Charge and Grease on One Surface: Self-Study Questions on an Antibody Interface

How does one antibody surface satisfy a patch that is greasy in some places and charged in others? The site here offers a helix with small hydrophobic side chains, a loop that mixes hydrophobic residues with both acidic and basic ones, and strands carrying more charge. A binder must cover the grease without stranding the charges, and must meet each charge with a partner of opposite sign or a polar group.

The target is a VOC domain-containing protein from Allobranchiibius. Every structure and every outcome below is a computer prediction; nothing here was measured in an assay. The binder is an antibody Fv with a heavy and a light chain, each numbered sequentially from its first residue.

Target sequence: MTQNTEPHAIQGAPSYIELGVEDADRARAFYGALFGWRMNGAAGPGQASTGGLNIGIHDHDPSSLLEVFFTVHDLDSAIAKVAELGGRIVGDIHAESAEFGRWVECDDDQGVRFGLRQPAG
Starting heavy and light chains: VH: QVQLQQSGAELVRPGTSVKMSCKAAGYNITYGIIGWIKQRPGHGLEWIGDILLYFSITNYNEKFKVKATLTADTSSVTAYMQLSSLTSEDSAIYYCTRDYYHLLDYWGQGTLVTVSA VL: DIVMTQSPSSLAMSVGQKVTLSCKSSQSLLNSNGRKAYLAWYQQKPGQSPKMLVYFVSYRASGVPDRFIGSGSGTDFTLTISSVQAEDLADYFCQQEKRFTMTFGAGTKLELK

Predicted complex (target, then binder):
Amino acid sequence: MTQNTEPHAIQGAPSYIELGVEDADRARAFYGALFGWRMNGAAGPGQASTGGLNIGIHDHDPSSLLEVFFTVHDLDSAIAKVAELGGRIVGDIHAESAEFGRWVECDDDQGVRFGLRQPAG
Amino acid sequence: QVQLQQSGAELVRPGTSVKMSCKAAGYNITYGIIGWIKQRPGHGLEWIGDILLYFSITNYNEKFKVKATLTADTSSVTAYMQLSSLTSEDSAIYYCTRDYYHLLDYWGQGTLVTVSA
Amino acid sequence: DIVMTQSPSSLAMSVGQKVTLSCKSSQSLLNSNGRKAYLAWYQQKPGQSPKMLVYFVSYRASGVPDRFIGSGSGTDFTLTISSVQAEDLADYFCQQEKRFTMTFGAGTKLELK
């Protein structure tokens, strides 16, 4: 199977999950013990690879408990479409590593929080 | 850090229009959201609406939808608000804010508008 | 629109006293999807712009002293200043957001005796 057939390259597919917690170190300990997750970095916020989707642990937005990021091929077009559909971005558009790409968090038209990401590759 | 610099005070007559500006500096918020807040002397705060700067997509409080027009110039990272058909009810301090996760974490210094016959 | 009612409208206190400010919403701010309420408190000193003190009901903004304590849920929210200081002379406003619409309370003026 080639990289072009990976699930995270499909428009609208879930490709990243964020766990919003109050204490990232406690979450590392909890999910490390529960699932055997191996987190990058030594402490604090970080990311685990589960062989399918990557899971992020962050403590910067305590209003989110669980958030799914969906892949889009053109982030700017997706943001405009979210607004047309009655939703809205809620924060800044971010660029990160070449692997993660550009991303933004949104609320849909009922206030459900989700993310959009445009992978670089 | 985000800094919001607003245009100076305005003394205007009833029935005219006024346009004020809010320039973001110190952090590029080209894709960000700028909100506008009205404060009448001795009164509370009223949310007028907001604008996604890069997309010029607006969201208005229904109370202000006819009174206020929000626009943006992405090249200068500047938001604008025009108030039309001014009355004494429009005399207020108008703030621009950064809307971040539905929180107003940075505020401009305010633009005082005085509508006087 | 959700109406935010603040009480008292004004309050005079001596340095070191505990003060509790009330903010009540006309509708529950409980979020059915498990997210915390978008309830914030702002401080506005005379001649200055508002400054965020507390967000998501109970989280203090960066640089805000420990004496500022937000609490509450549903329709009833409070901001407590555990030991008032002279620099706390200000107006205090609560704010909510739901479905991209924000409303504020009318404010509480805190004065020192």
């Amino acid at each position: 199977m080639t990289q072009n057939t990976e699930p995270h390259a499909i428009q609208g597919a879930p490709s990243y999950i964020e766990l919003g917690v109050e204490d990232a170190d406690r979450a590392r300990a909890f999910y490390g013990a529960l699932f055997g997750w191996r987190m990058n970095g030594a402490a604090g916020p970080g990311q685990a690879s589960t062989g399918g989707l990557n899971i992020g642990i962050h403590d910067h937005d305590p209003s989110s408990l669980l958030e799914v990021f969906f892949t889009v091929h053109d982030l700017d077009s997706a943001i405009a479409k979210v607004a047309e559909l009655g939703g809205r971005i809620v924060g800044d558009i971010h660029a990160e590593s070449a692997e993660f790409g550009r991303w933004v968090e949104c609320d849909d038209d009922q206030g459900v929080r989700f993310g959009l990401r445009q992978p670089a590759g | 850090q985000v800094q919001l610099q607003q245009s100076g005070a305005e003394l205007v007559r009833p029935g005219t229009s006024v346009k004020m500006s809010c320039k973001a500096a110190g952090y590029n918020i080209t894709y960000g959201i700028i909100g506008w807040i009205k404060q009448r002397p001795g009164h509370g705060l009223e949310w007028i609406g907001d604008i996604l700067l890069y997309f010029s997509i607006t969201n208005y409080n229904e109370k202000f939808k006819v009174k206020a027009t929000l626009t943006a110039d992405t090249s200068s990272v500047t938001a604008y608000m025009q108030l039309s058909s001014l009355t004494s009810e429009d005399s207020a301090i108008y703030y621009c804010t950064r809307d971040y996760y539905h929180l107003l974490d940075y505020w401009g210094q305010g633009t005082l508008v005085t509508v006087s016959a | 629109d959700i109406v935010m009612t603040q009480s008292p409208s004004s309050l005079a206190m001596s340095v070191g006293q505990k003060v509790t400010l009330s903010c009540k919403s006309s509708q529950s701010l409980l979020n059915s999807n498990g997210r915390k309420a978008y309830l914030a408190w702002y401080q506005q000193k005379p001649g200055q712009s508002p400054k965020m003190l507390v967000y998501f009901v109970s989280y203090r903004a960066s640089g805000v002293p420990d004496r500022f304590i937000g609490s509450g849920s549903g329709t009833d929210f409070t901001l407590t200043i555990s030991s008032v200081q002279a620099e706390d002379l200000a107006d205090y406003f609560c704010q909510q957001e739901k479905r991209f619409t924000m409303t504020f309370g009318a404010g509480t003026k805190l004065e020192l005796k």

In the starting model, heavy I33 touches the target's I89, heavy F55 lies against D76 and I79 on the helix, and heavy I57 reaches A83. Heavy D50 forms a salt bridge with R88, while heavy Y101 and H102 hydrogen-bond to E105 and D107. The light chain adds contacts at the edge, including light Y38 to R113 and light F100 against G87, R88 and D107. This design is the first parent. Each mutant is compared with the current parent, and replaces it only if predicted to be better.

1. Q: True or false: relative to the parent, heavy T30Q with heavy Y101Q would favor binding to the target.
A: False; predicted binding is unaffected, and the parent stays. T30, in CDR-H1, has no steady target contact, and neither does Q30. In CDR-H3, Y101 touches V90, G91, E105 and R113; Q101 loses that contact but keeps the hydrogen bond to E105 and the backbone pairing with V90. The retained polar contacts may offset the lost ring, though other contacts shift too, including loss of the D50 salt bridge with R88.

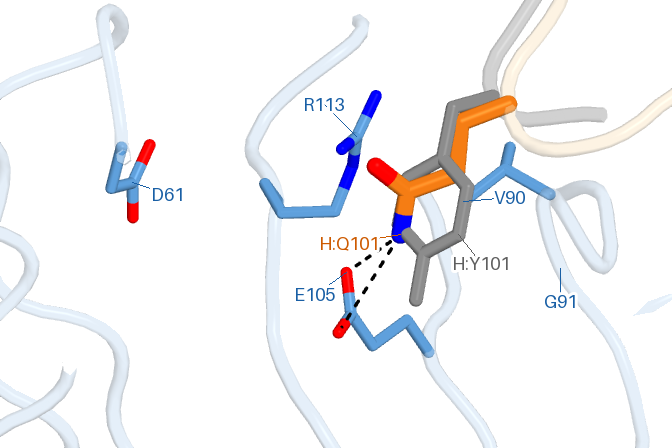
Heavy Y101Q, with the old side chain in gray, the new one in orange and target residues including V90, E105 and R113 in blue. Throughout, dashed lines are the polar contacts of just the one model drawn; the description keeps to bonds found in a majority of the models.

2. Q: Tell me whether the heavy I33S mutant gains or loses affinity for the target.
A: It loses predicted affinity, so the parent stays. I33, in CDR-H1, rests against the target's I89, and the model cannot place S33 reliably. A likely reason is that serine is too small and polar to replace isoleucine beside another hydrophobic side chain.

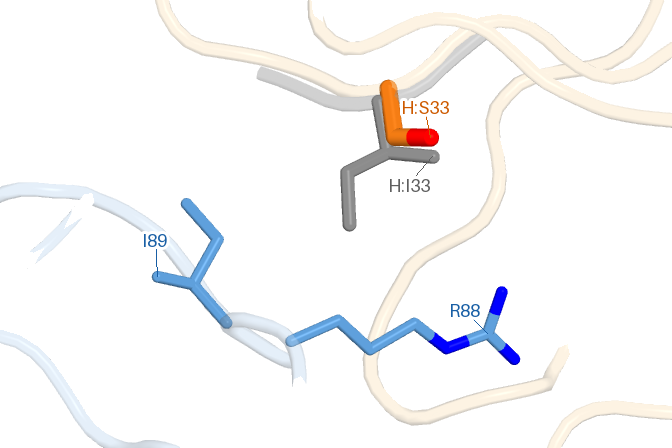
Heavy I33S, shown with the target's R88 and I89.

3. Q: Say whether heavy H102D together with light R35T raises binding.
A: It doesn't; it is predicted to lower it, and the parent stays. H102, in CDR-H3, hydrogen-bonds to the target's D107. Light R35, in CDR-L1, touches S63 but also sits near R113, a like charge. Neither replacement is placed with confidence. Putting an acid at 102 near the acidic D107 probably hurts, but the pair doesn't show how much each mutation contributes.

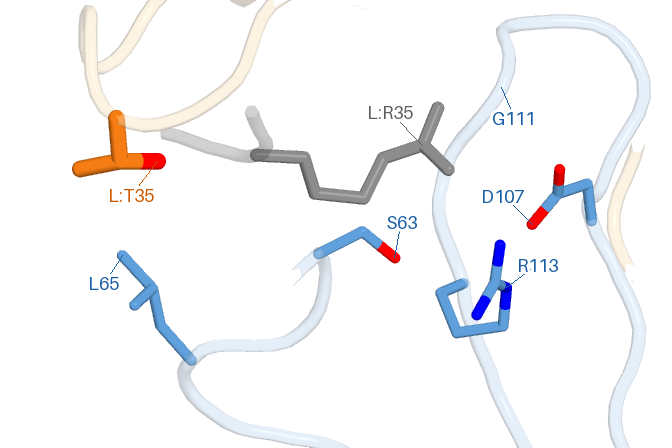
Light R35T, laid onto the earlier design's pose, with target residues including S63, D107 and R113.

4. Q: If heavy F55L were made, would you call the result a stronger or weaker binder?
A: Stronger, by prediction, and this mutant becomes the new parent. In CDR-H2, L55 still touches D76 and I79, as F55 did. Around it, heavy Y54 gains a hydrogen bond to D76 and heavy L52 reaches I93, while Y101 loses its contact with R113. One inference is that leucine keeps the greasy contact in a smaller side chain, which lets its neighbors settle better.

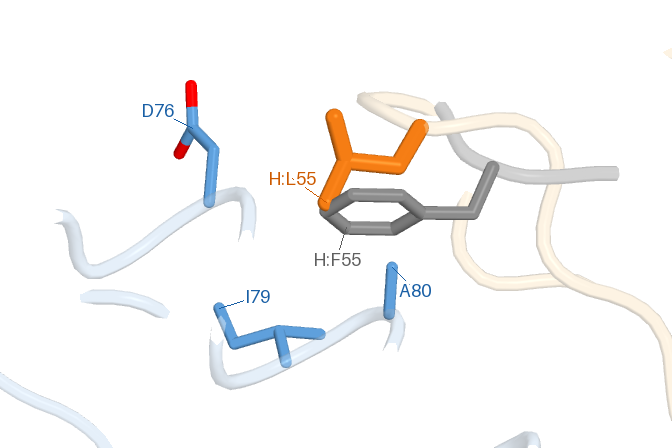
Heavy F55L, shown with the target's D76, I79 and A80.

5. Q: True or false: relative to the parent, heavy Y54F with light E97D would favor binding.
A: False; it is predicted to disfavor binding, and the parent stays. In CDR-H2, F54 keeps its contact with I93 but loses both the hydrogen bond to D76 and the contact there. In CDR-L3, light E97 has no steady partner, whereas D97 forms a salt bridge with R88. A new salt bridge alongside weaker predicted binding is a puzzle the contacts don't resolve, and the pair alone cannot assign the blame.

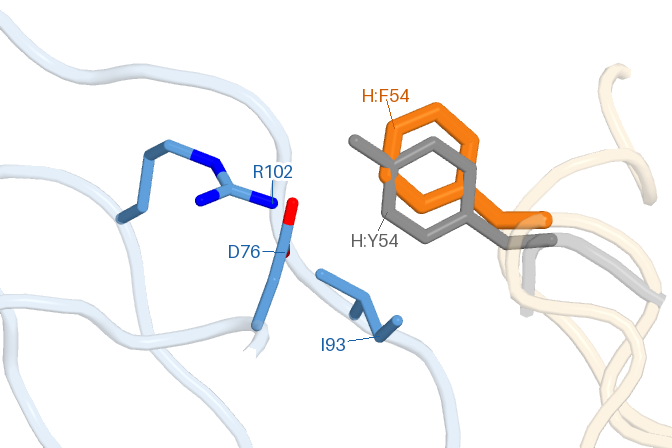
Heavy Y54F, shown with the target's D76, I93 and R102.

6. Q: Tell me whether the mutant carrying heavy Y101W and heavy H102W gains or loses affinity.
A: Neither; predicted affinity is unchanged, and the parent stays. In CDR-H3, W101 keeps the hydrogen bond to E105 and trades contact with G91 for contact with R113. W102 keeps everything H102 had: R88, V90 and the hydrogen bond to D107. The result fits a contact set that hardly changes.

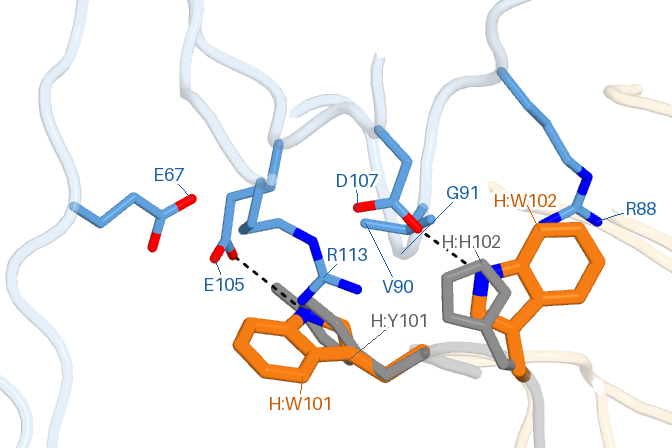
Heavy Y101W and H102W, with target residues including R88, V90, E105 and D107.

7. Q: Say whether heavy L55Y with light N31D raises binding.
A: It doesn't; predicted binding falls by a large margin, and the parent stays. L55 covers D76 and I79, while light N31, in CDR-L1, only grazes L65. Neither new side chain is placed with confidence. Tyrosine's larger, more polar side chain may suit the leucine's place poorly, but N31D was changed at the same time and cannot be cleared.

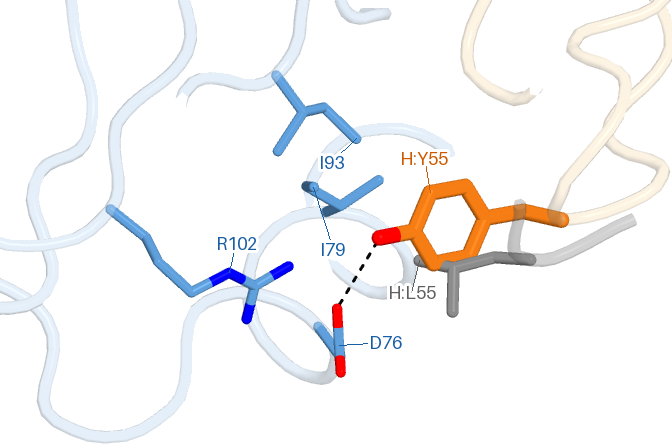
Heavy L55Y, with target residues including D76, I79 and I93.

8. Q: If heavy Y27N were made, would the result be a stronger or weaker binder?
A: Neither; it is predicted to be comparable to before, and the parent stays. Y27, in CDR-H1, hydrogen-bonds to the target's D92, and N27 has no steady contact. That bond therefore seems to add little to the predicted binding.

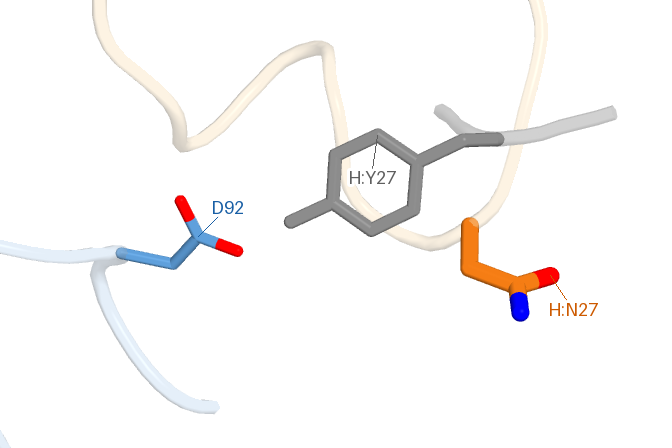
Heavy Y27N, shown with the target's D92.

9. Q: True or false: relative to the parent, heavy Y54V with heavy I57R would favor binding.
A: False; it is predicted to disfavor binding strongly, and the parent stays. Both residues sit in CDR-H2: Y54 contacts D76 and I93, and I57 lies against I79 and A80. Neither V54 nor R57 is placed reliably. An arginine's charge is probably costly against that hydrophobic helix surface, though the loss can't be divided between the two mutations.

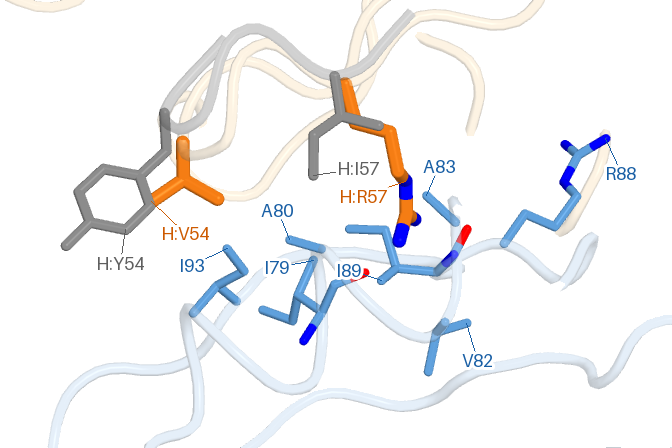
Heavy I57R and Y54V, laid onto the earlier design's pose, with target residues including I79, A80 and I93.

10. Q: Tell me whether the mutant with heavy Y31R and heavy Y100H gains or loses affinity.
A: It loses predicted affinity, and the parent stays. In CDR-H1, R31 keeps Y31's contact and backbone pairing with I93. In CDR-H3, Y100 rests against G91 and D92, while H100 makes only loose contact there. The smaller histidine ring may cover this loop less well, but the two mutations were not tested apart.

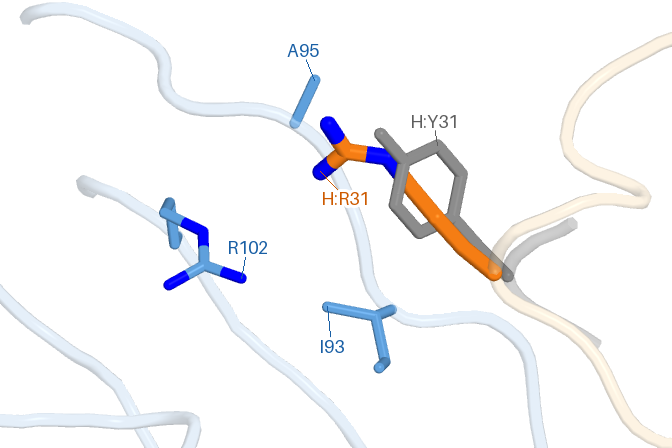
Heavy Y31R, shown with the target's I93, A95 and R102.

11. Q: Say whether heavy I33V together with heavy I57A raises binding.
A: It doesn't; it is predicted to lower it greatly, and the parent stays. I33 touches I89, and I57 touches I79 and A80; neither V33 nor A57 is placed with confidence. Both replacements stay hydrophobic but are smaller, so lost greasy contact is a plausible cause, with the shares unknown.

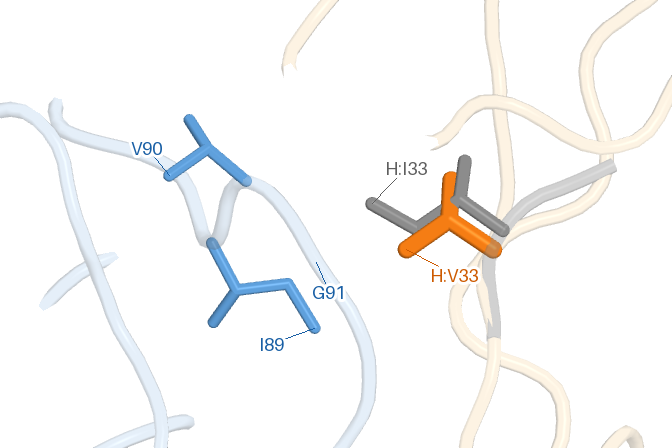
Heavy I33V, shown with the target's I89, V90 and G91.

12. Q: If heavy Y54F were made on its own, would the result be a stronger or weaker binder?
A: Neither; it is predicted to be comparable to before, and the parent stays. F54 again loses the contacts with D76, including the hydrogen bond, and keeps the one with I93. The aromatic ring seems to be enough here. This also suggests that the drop in question 5 came from light E97D, or from the pairing, rather than from Y54F itself.

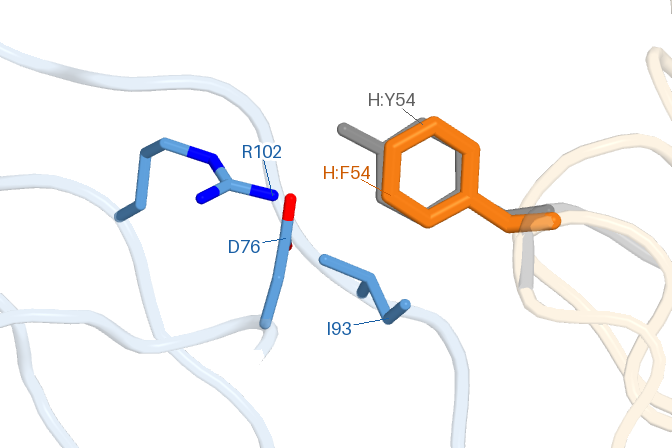
Heavy Y54F as a single mutation, shown with the target's D76, I93 and R102.

13. Q: True or false: relative to the parent, heavy H102Y with light K36N would favor binding.
A: True, by prediction, and this mutant becomes the new parent. Y102 keeps H102's contacts with R88 and V90 and its hydrogen bond to D107, and adds contact with D107. In CDR-L1, light K36 gives up a hydrogen bond to the backbone of P62 and contact with S63, and N36 has no steady contact. Tyrosine's larger ring may explain the gain, but the pair shares the credit.

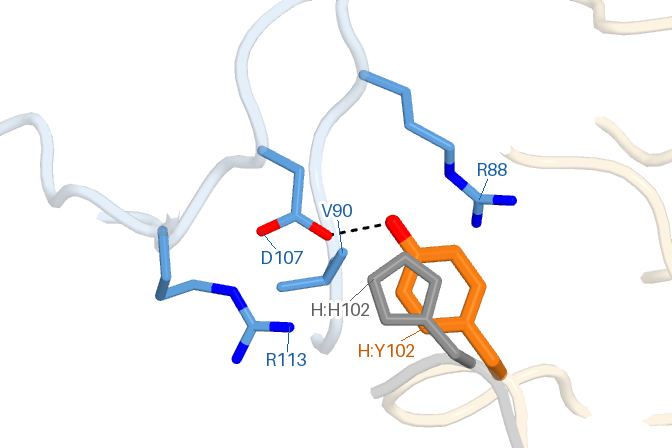
Heavy H102Y, shown with the target's R88, V90, D107 and R113.

14. Q: Tell me whether the heavy Y101W mutant gains or loses affinity.
A: It loses predicted affinity, and the parent stays. W101 still touches V90, E105 and R113, but the hydrogen bond to E105 and the contact with G91 are gone, and neighboring Y102 loses its contact with D107. The missing polar contact with E105 is a likely reason; in question 6, where W101 kept that bond, predicted binding held steady.

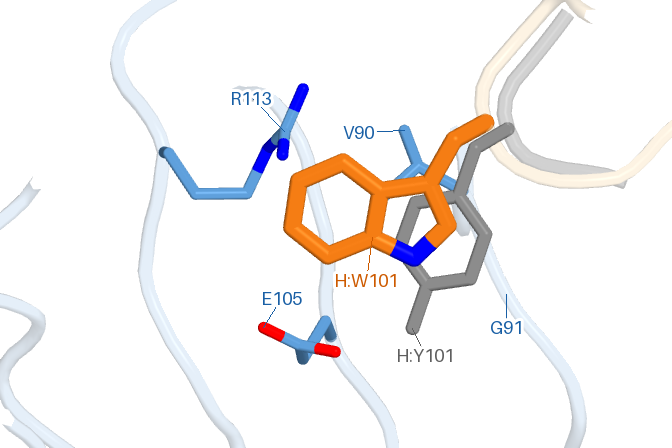
Heavy Y101W as a single mutation, shown with the target's V90, G91, E105 and R113.

15. Q: Say whether heavy G32K with heavy D99E raises binding.
A: It does, by prediction, and this mutant becomes the new parent. In CDR-H1, G32 only brushes D92, whereas K32 forms a salt bridge with it. In CDR-H3, E99 keeps D99's salt bridge with R88. Heavy R98 also gains a salt bridge with D92, while Y27 loses its hydrogen bond there. Opposite charges meeting at D92 probably help, but this test alone doesn't separate the two mutations.

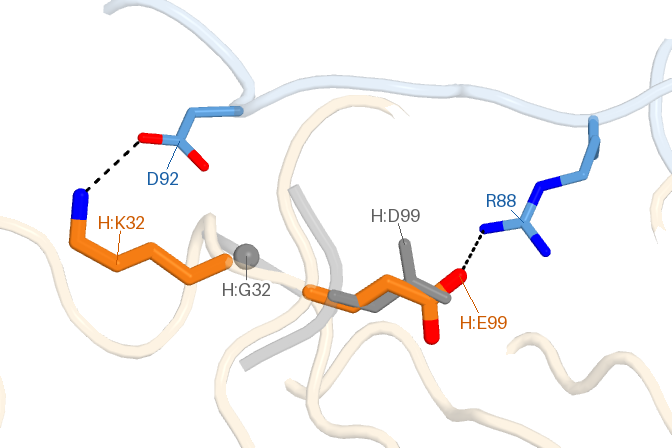
Heavy G32K and D99E, shown with the target's R88 and D92.

16. Q: If heavy K32H were made, would the result be a stronger or weaker binder?
A: Weaker, by prediction, and the parent stays. H32 still touches D92 but loses the salt bridge, and R98 loses its own salt bridge to the same residue. Histidine is usually mostly neutral at physiological pH, so a weaker charge match is the likely reason. The result supports lysine at 32.

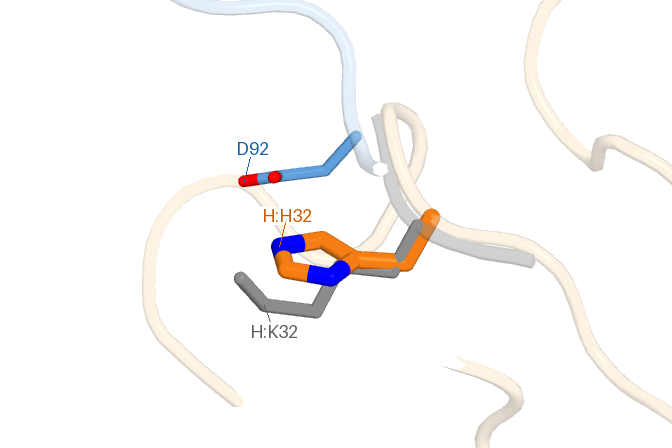
Heavy K32H, shown with the target's D92.

17. Q: True or false: relative to the parent, heavy I33L with heavy Y102L would favor binding.
A: False; it is predicted to disfavor binding strongly, and the parent stays. L33 keeps the contacts with I89 and V90. L102 loses the hydrogen bond to D107 and the contact with V90, and only grazes R88. Leucine cannot make a side-chain hydrogen bond, so Y102L is the likelier culprit, though I33L was not tested alone.

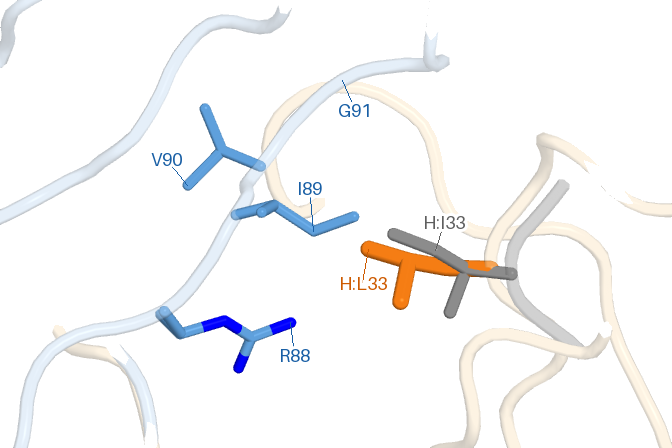
Heavy I33L, shown with target residues including I89 and V90.

The best design is therefore the parent from question 15. It carries heavy F55L, H102Y, G32K and D99E, plus light K36N, and is predicted to bind far better than the start, with moderate confidence in its modelled interface.

Final heavy and light chains: VH: QVQLQQSGAELVRPGTSVKMSCKAAGYNITYKIIGWIKQRPGHGLEWIGDILLYLSITNYNEKFKVKATLTADTSSVTAYMQLSSLTSEDSAIYYCTREYYYLLDYWGQGTLVTVSA VL: DIVMTQSPSSLAMSVGQKVTLSCKSSQSLLNSNGRNAYLAWYQQKPGQSPKMLVYFVSYRASGVPDRFIGSGSGTDFTLTISSVQAEDLADYFCQQEKRFTMTFGAGTKLELK

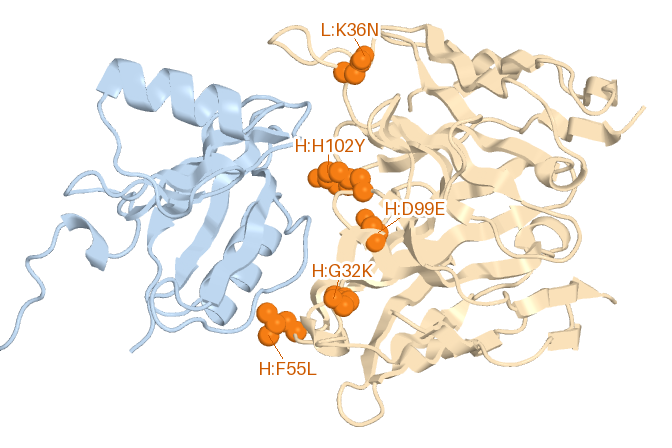
The whole final complex, with the target in pale blue, the binder in pale orange and the side chains that differ from the start as orange spheres.

What does this target want from a binder? The predictions favor a mostly heavy-chain interface with grease and charge each in its place. Against I89, position 33 favors isoleucine: serine is predicted to weaken binding, while valine and leucine appeared only in poor pairs. Against the helix, position 55 favors leucine over phenylalanine, and 57 seems to want a hydrophobic side chain larger than alanine, though its mutations were never isolated. Position 54 tolerates phenylalanine as well as tyrosine, so its ring appears to matter more than its hydroxyl.

Around the charges, lysine at 32 suits the acidic D92, and an acid at 99 suits R88. Position 102 favors an aromatic side chain that can hydrogen-bond to D107; aspartate and leucine there both came with losses, in pairs. Position 101 does best when it keeps its hydrogen bond to E105. The predictions advise against placing an acid beside D107, a charge against the helix's greasy face, or a small polar residue at 33. Light-chain lessons stay tentative, since every light-chain mutation came with a heavy-chain one.